How does a small protein grip a surface with few greasy side chains to offer? This site on a Flavobacteriaceae phosphoglycerate mutase is made of loops and helices rich in threonine, asparagine and charged residues, so a binder must make up for the water it displaces. The binder here is a nanobody. Every structure and binding outcome below is computed, and none is measured.

Target sequence: MRYLLLVLSIICFSCGNDTKQATVSEETTTTTYYLIRHAEKDRNTTDNPELTEQGKKRAAHWADHFKNIDLDAVYSTNYKRTLATAAPTAQKKGLTVQQYDPTKLYDENFQKATFGKNVLIVGHSNTTPTFVNTILGDHRYGDIPDTENGMLYTVWVHDNGTKAVREEKIPVN

Starting nanobody: QVQLQESGGGLVQAGGSLRLSCAVSGITVSKALMYWYRQAPGKQRELVAIITGTGKTVYADSAKGRFTISRDNTKNTVYLQMDNLKPEDTAVYYCNAYAEDKYYWGQGTQVTVSS

Predicted complex (target, then binder):
């Protein structure tokens, strides 16, 4: 009869209330990347050009585009045109612009630093679509045309390994 | 001062293999985006494969499962192993590097796949 007393104590301790199996929907963490090319550059400068006045208008327009989109981080390559494109959005969000190496796209350190975050990434006509393709693990997009500064790539990376992408042009009025 | 020199092209029978090499000087391949492109007669240049500075790879659909991009950091050389070659793979293959806000192109190597 010792087991009956222990069973009653164990049953009360284990509490049937705690055996309810909630159907645990797997918690899904999504990382969202927003990738853009730098705005219009001065084409009379051969090394590290700045933005034109049109480029500055576009950089401000990117800040307006993201005003109602949560961002946790802003990344840019270390060039005048990319930093100046990122700066109005980062300032409006109270974020600092973090730098990345455009030759080390989507490396393990970047993945760890951005996990579960909404992230703006500013790059170049070639490296931006390369970054998107590297996230996807698939060649989806070629180089951005030299005259195109309004392309936005949105990539969703789910912690179950699935990914989605959207490409859209964002006009400047 | 940056030079990219492709080699390893040539004539090969369909179903055969070739290994292209791109010897690089003036930049370090592990600090660049390295690309293989190809251009067939009368067609636009198209991507074949990419390897990043950290070794991540991306392939065009036409290359997946048949071609492998790789890198030897000791020799500062990028490779394209091409297996199960088809007549449609006939093209000039170009090595390309992006580093320090500049693109660099090799002169290309001809690959011809006969049926």
């Amino acid at each position: 009869m010792r087991y009956l007393l222990l069973v009653l104590s164990i049953i009360c301790f284990s509490c049937g209330n705690d055996t309810k199996q909630a159907t645990v929907s797997e918690e899904t963490t999504t990382t969202t990347y927003y990738l853009i090319r730098h705005a219009e550059k001065d084409r009379n400068t051969t090394d590290n050009p700045e933005l034109t006045e049109q480029g500055k208008k576009r950089a401000a327009h990117w800040a307006d585009h993201f005003k109602n989109i949560d961002l946790d981080a802003v990344y840019s390559t270390n060039y005048k045109r990319t930093l100046a494109t990122a700066a109005p959005t980062a300032q409006k969000k109270g974020l600092t612009v973090q730098q990345y190496d455009p030759t080390k796209l989507y490396d393990e350190n970047f993945q760890k630093a951005t996990f579960g975050k909404n992230v703006l990434i500013v790059g170049h006509s070639n490296t931006t679509p390369t970054f998107v393709n590297t996230i996807l693990g698939d060649h989806r997009y070629g180089d951005i045309p030299d005259t195109e500064n309004g392309m936005l790539y949105t990539v969703w990376v789910h912690d179950n390994g699935t990914k989605a992408v959207r490409e859209e042009k964002i006009p400047v009025n | 001062q940056v030079q990219l020199q492709e080699s390893g092209g040539g004539l090969v029978q369909a179903g055969g293999s070739l290994r292209l090499s791109c010897a690089v000087s003036g930049i370090t391949v592990s600090k660049a985006l390295m690309y293989w492109y190809r251009q067939a007669p009368g067609k636009q240049r198209e991507l074949v494969a990419i390897i990043t500075g950290t070794g991540k790879t991306v392939y065009a659909d036409s290359a997946k499962g048949r071609f492998t991009i790789s890198r030897d950091n000791t020799k500062n050389t990028v490779y394209l192993q091409m297996d199960n070659l088809k007549p449609e793979d006939t093209a000039v293959y170009y090595c390309n590097a992006y580093a320090e806000d500049k693109y660099y192109w090799g002169q290309g190597t001809q690959v011809t796949v006969s049926s």

Numbering runs sequentially along each chain and follows no antibody scheme. Mutated residues belong to the binder, and the residues they touch belong to the target. Each trial is compared with the template, the best design so far.

Trial 1. Framework-proximal Y59 in CDR2 grazes target D138 and H139. In CDR3, D101 packs on Y79, hydrogen-bonds to it through the backbone and forms a salt bridge with R81, while Y103 packs on and hydrogen-bonds to N126. What do Y59V, D101N and Y103G do together?

Prediction: The variant falls far behind, with no reliable docking. Losing the salt bridge may matter, but the mutations cannot be judged separately.

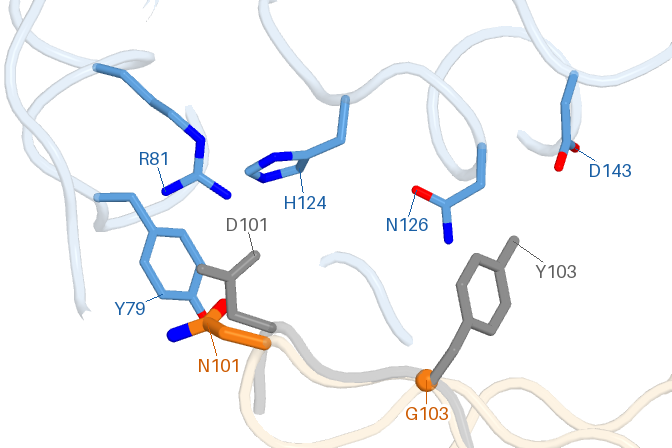
D101N and Y103G, overlaid on the template's pose near target Y79, R81 and N126, with old side chains gray, new ones orange and target residues blue. Only one of the repeated predictions is pictured each time, with dashes for its possible hydrogen bonds; only those that persist from model to model count as bonds in the text.

Trial 2. T28 in CDR1 has no lasting contact with the target. What follows from T28S?

Prediction: The two designs are about level by the score. Serine makes no steady contact either, so the lost methyl group probably has little to do there. The template stays.

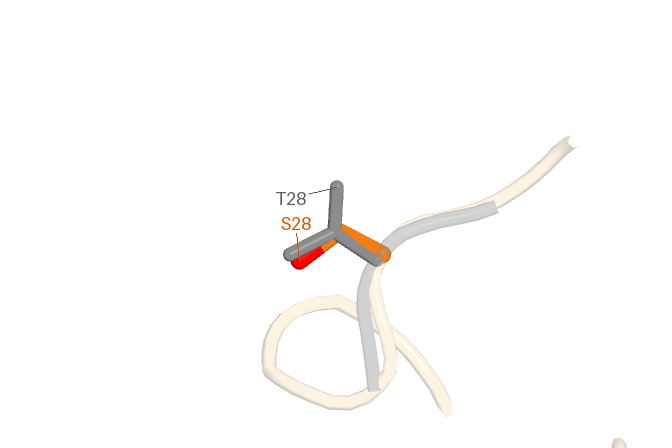
T28S, with no target residue near enough to draw.

Trial 3. I50 in CDR2 rests against target T130. How does I50Y fare?

Prediction: It is expected to be a much weaker binder, and no convincing complex emerges. The ring may be too large for the space against this helix.

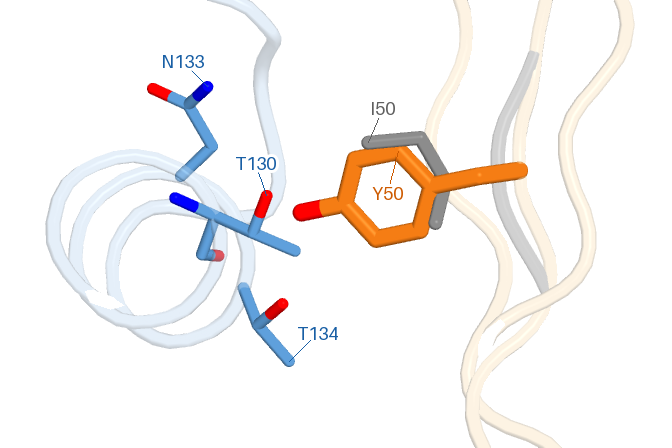
I50Y, overlaid on the template's pose beside target T130, N133 and T134.

Trial 4. Y98 in CDR3 lies against target P102, N126 and T127. What is the effect of Y98N?

Prediction: The mutation is predicted to diminish binding sharply, leaving the pose uncertain. Asparagine is polar but presumably too small to cover the same patch.

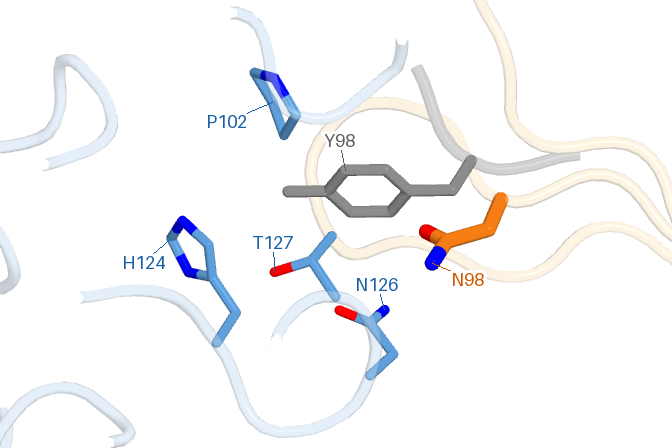
Y98N near target P102, N126 and T127.

Trial 5. L33 in CDR1 packs on target T103 and L105, T52 in CDR2 skims T103 and T134, and Y98 covers the P102 patch. What happens with L33S, T52F and Y98L?

Prediction: The design is far inferior by the score and has no dependable pose. Two packing side chains shrink while a marginal one grows, and any of them could be responsible.

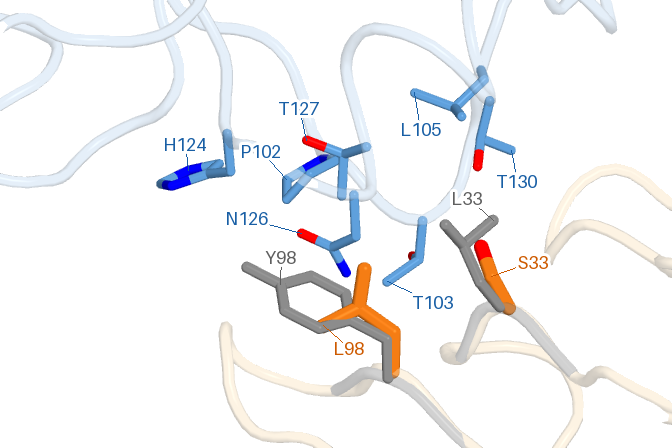
L33S and Y98L, overlaid on the template's pose near target P102, T103, L105 and N126.

Trial 6. Binder L33 meets target T103 and L105, T52 lightly touches T103 and T134, and D101 engages Y79 and R81. What about L33P, T52M and D101S?

Prediction: This combination comes out far behind and cannot be placed with confidence. Proline may distort the backbone, and serine cannot form the salt bridge, though neither effect is isolated.

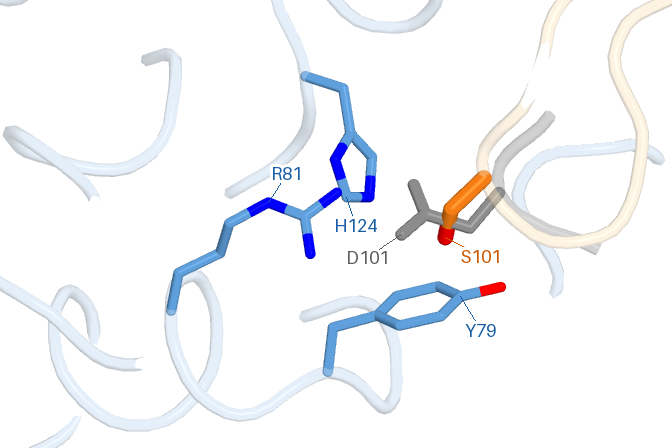
D101S, overlaid on the template's pose near target Y79, R81 and H124.

Trial 7. K31 in CDR1 brushes target T103, and both Y98 and Y103 contact N126. Where do K31T, Y98I and Y103F leave the design?

Prediction: Much weaker binding is expected, and the docking is unresolved. Both tyrosine hydroxyls disappear, which may suit this polar patch poorly, but the cause remains open.

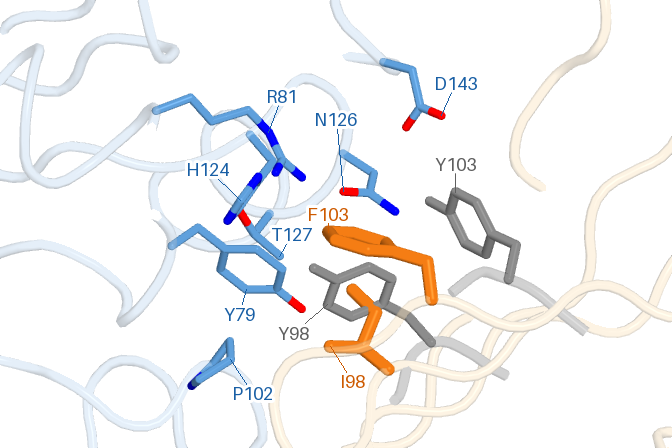
Y98I and Y103F near target P102, N126, T127 and D143.

Trial 8. Binder Y103 packs on target N126 and hydrogen-bonds to it. What does Y103Q do alone?

Prediction: It is predicted to boost binding and becomes the template. Glutamine only grazes N126, so the contacts do not explain the gain. The tyrosine's hydrogen bond appears dispensable.

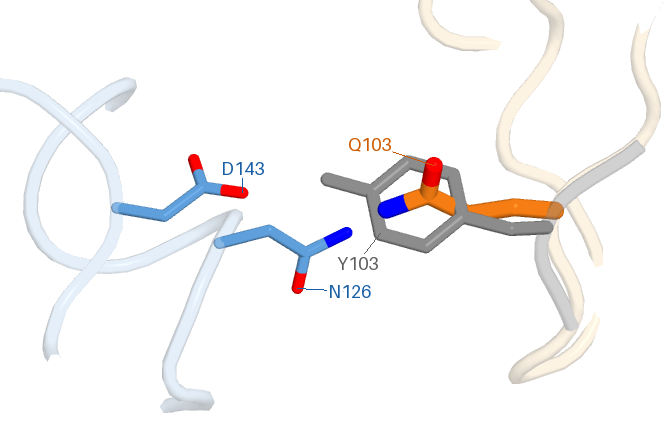
Y103Q beside target N126 and D143.

Trial 9. Binder Y98 still sits against target P102, N126 and T127. How does Y98F compare?

Prediction: It is far inferior by the score. Phenylalanine packs on the same residues, so the contacts leave the drop unexplained. Since only the hydroxyl is removed, that group seems to matter in these polar surroundings.

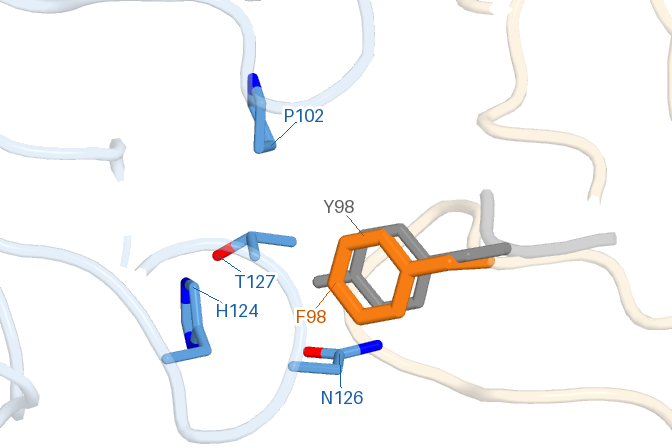
Y98F near target P102, H124, N126 and T127.

Trial 10. K56 in CDR2 packs on target Y106 and T134. In CDR3, K102 has no steady partner and Q103 grazes N126. What comes of K56I, K102R and Q103R?

Prediction: The variant comes out ahead, and all three mutations pass into the template. I56 keeps T134 but gives up Y106, R102 stays unengaged, and R103 forms a salt bridge with target D143. That charge pair is a plausible source of the gain, as is a nonpolar side chain against the methyl group of T134, but neither is tested alone.

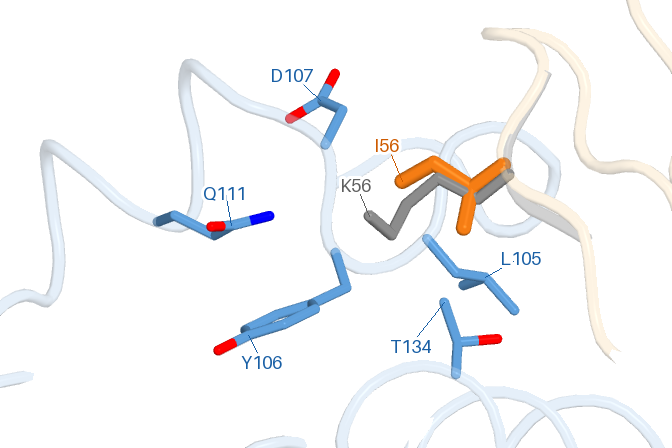
K56I near target Y106, D107 and T134.

Trial 11. G53 in CDR2 makes a backbone-to-backbone hydrogen bond with target T103. What does G53R bring?

Prediction: It is expected to be a much weaker binder. Arginine keeps that bond, packs on T103 and K104, and forms a salt bridge with the target's own D101, but it also brings its positive charge close to K104. Repulsion, or the loss of glycine's backbone freedom, may outweigh the added contacts.

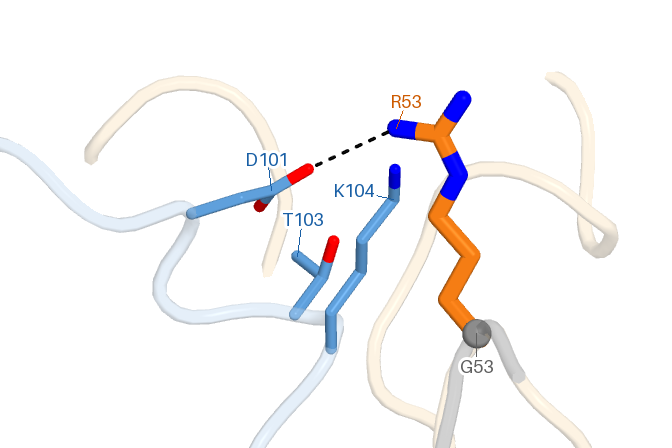
G53R beside target D101, T103 and K104.

Trial 12. The ring of binder Y98 spans target P102, N126 and T127. How does Y98D fare?

Prediction: The mutation is predicted to diminish binding greatly. Aspartate hydrogen-bonds to N126 but loses the packing. Taken with Y98F and Y98N, this suggests that the position needs both ring and hydroxyl.

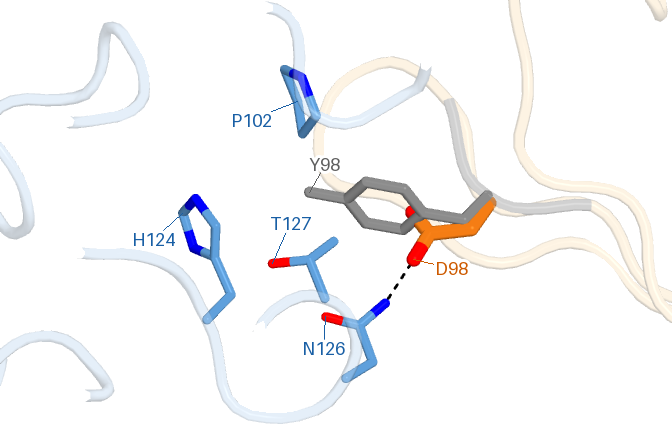
Y98D near target P102, N126 and T127.

Trial 13. Binder L33 nestles against target T103 and L105. What is the result of L33F?

Prediction: The design drops far behind, with no trustworthy pose. Both side chains are hydrophobic, so the likelier problem is the size or shape of the ring.

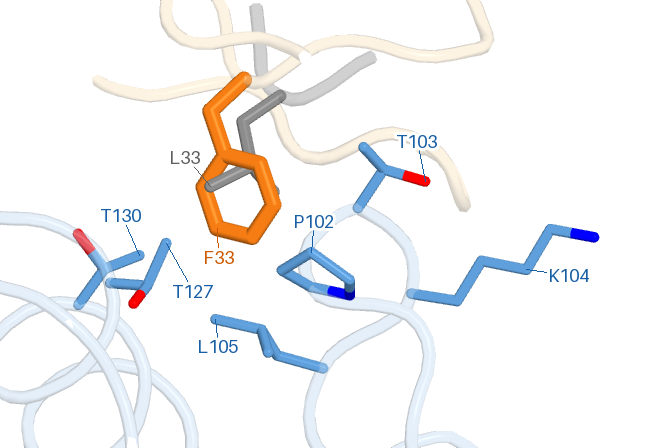
L33F near target T103, L105 and T130.

Trial 14. Binder G53 bonds to the backbone of target T103, V58 in CDR2 packs on N133, T134, D138 and H139, and E100 in CDR3 just reaches Y79. What do G53D, V58G and E100R do?

Prediction: Binding is expected to be far weaker, and no clear docking appears. Removing valine's side chain, constraining the glycine position and reversing a charge could each contribute.

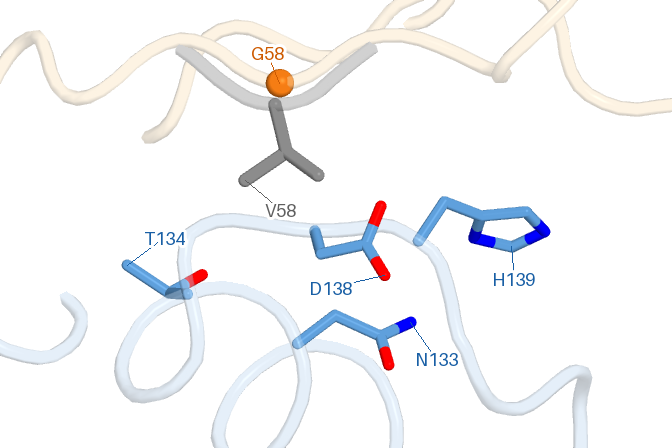
V58G, overlaid on the template's pose near target N133, T134, D138 and H139.

Trial 15. Binder D101 contacts target Y79 and pairs with R81. What happens with D101Y?

Prediction: It is far inferior by the score. Tyrosine preserves the packing and backbone hydrogen bond with Y79 but loses the salt bridge, which points to the negative charge as the valuable feature.

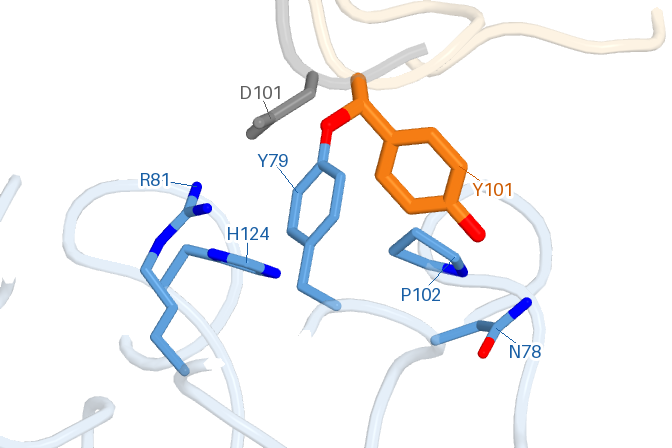
D101Y near target Y79 and R81.

Trial 16. Binder I50 touches target T130, T54 in CDR2 packs on K104 and D107, and D101 engages Y79 and R81. How do I50S, T54D and D101V fare?

Prediction: Together they are predicted to diminish binding steeply. S50 loses steady contact, and D54 keeps its packing but sets a negative charge near D107. V101 retains only the packing on Y79, and binder Y98 slips off P102. The cost may be shared among these changes.

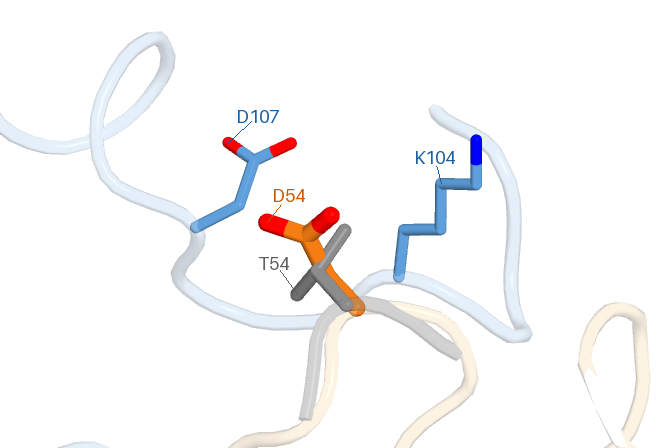
T54D beside target K104 and D107.

Trial 17. Binder V58 sits among target N133, T134, D138 and H139. What follows from V58F?

Prediction: The variant comes out far behind. Phenylalanine touches the same residues, but binder I50 loses T130, suggesting that the extra bulk pushes neighboring packing apart.

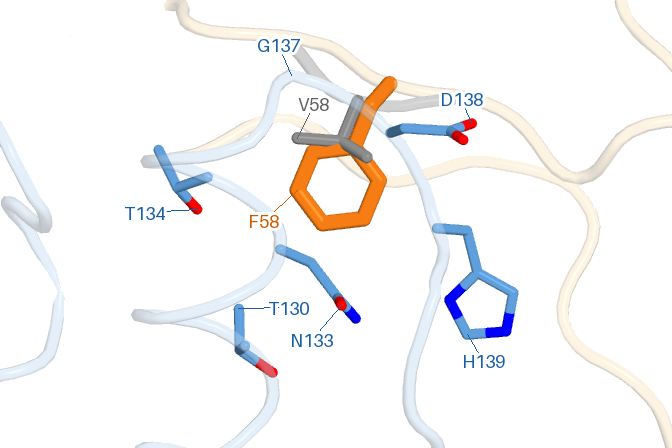
V58F near target T130, N133, T134, D138 and H139.

Trial 18. Binder L33 packs on target T103 and L105, T54 on K104 and D107, and D101 on Y79 while pairing with R81. What do L33I, T54G and D101T do?

Prediction: A much weaker binder is expected. I33 adds contact with T130, but G54 merely skims T103 and K104. T101 packs on Y79 without the hydrogen bond or salt bridge, and binder Y98 loses P102. The missing charge fits the D101Y result, although its share here is unknown.

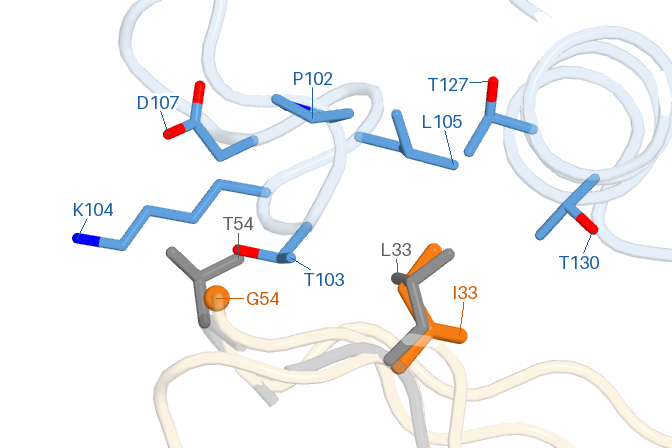
L33I and T54G near target T103, K104, L105, D107 and T130.

The best design is the template from trial 10, which differs from the start by K56I, K102R and Y103R. It is far superior to the starting nanobody by the score, and its interface is modelled with confidence.

Final nanobody: QVQLQESGGGLVQAGGSLRLSCAVSGITVSKALMYWYRQAPGKQRELVAIITGTGITVYADSAKGRFTISRDNTKNTVYLQMDNLKPEDTAVYYCNAYAEDRRYWGQGTQVTVSS

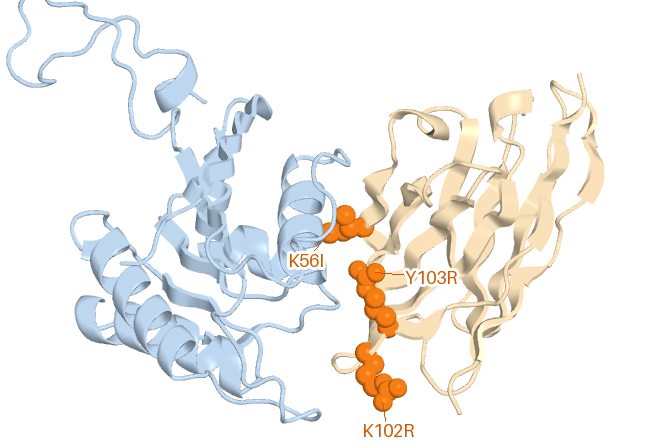
The final complex, with the target pale blue, the binder pale orange and side chains that differ from the start as orange spheres.

For this target, the predictions favor close fit combined with well-placed charges. In CDR3 they favor tyrosine at 98 against target P102, N126 and T127, and aspartate at 101 facing Y79 and R81. Arginine at 103 reaches target D143, though its benefit is seen only alongside I56 and R102.

In CDR1 and CDR2 they favor modest aliphatic side chains: L33 on target T103 and L105, I50 on T130, and V58 among N133, T134, D138 and H139. Glycine suits position 53 beside the backbone of target T103, and the best design keeps T54 against K104 and D107. Binder Y35 hydrogen-bonds to target T130, L47 packs on H139, and K64 pairs with D138 despite the nearby like charge of binder D61, but these four positions are untested.

The predictions argue against aromatic rings at binder positions 33, 50 and 58, against replacing Y98 even with phenylalanine, and against neutralizing D101. They also counsel caution with a new charge beside a like one on the target, even when it brings extra contacts.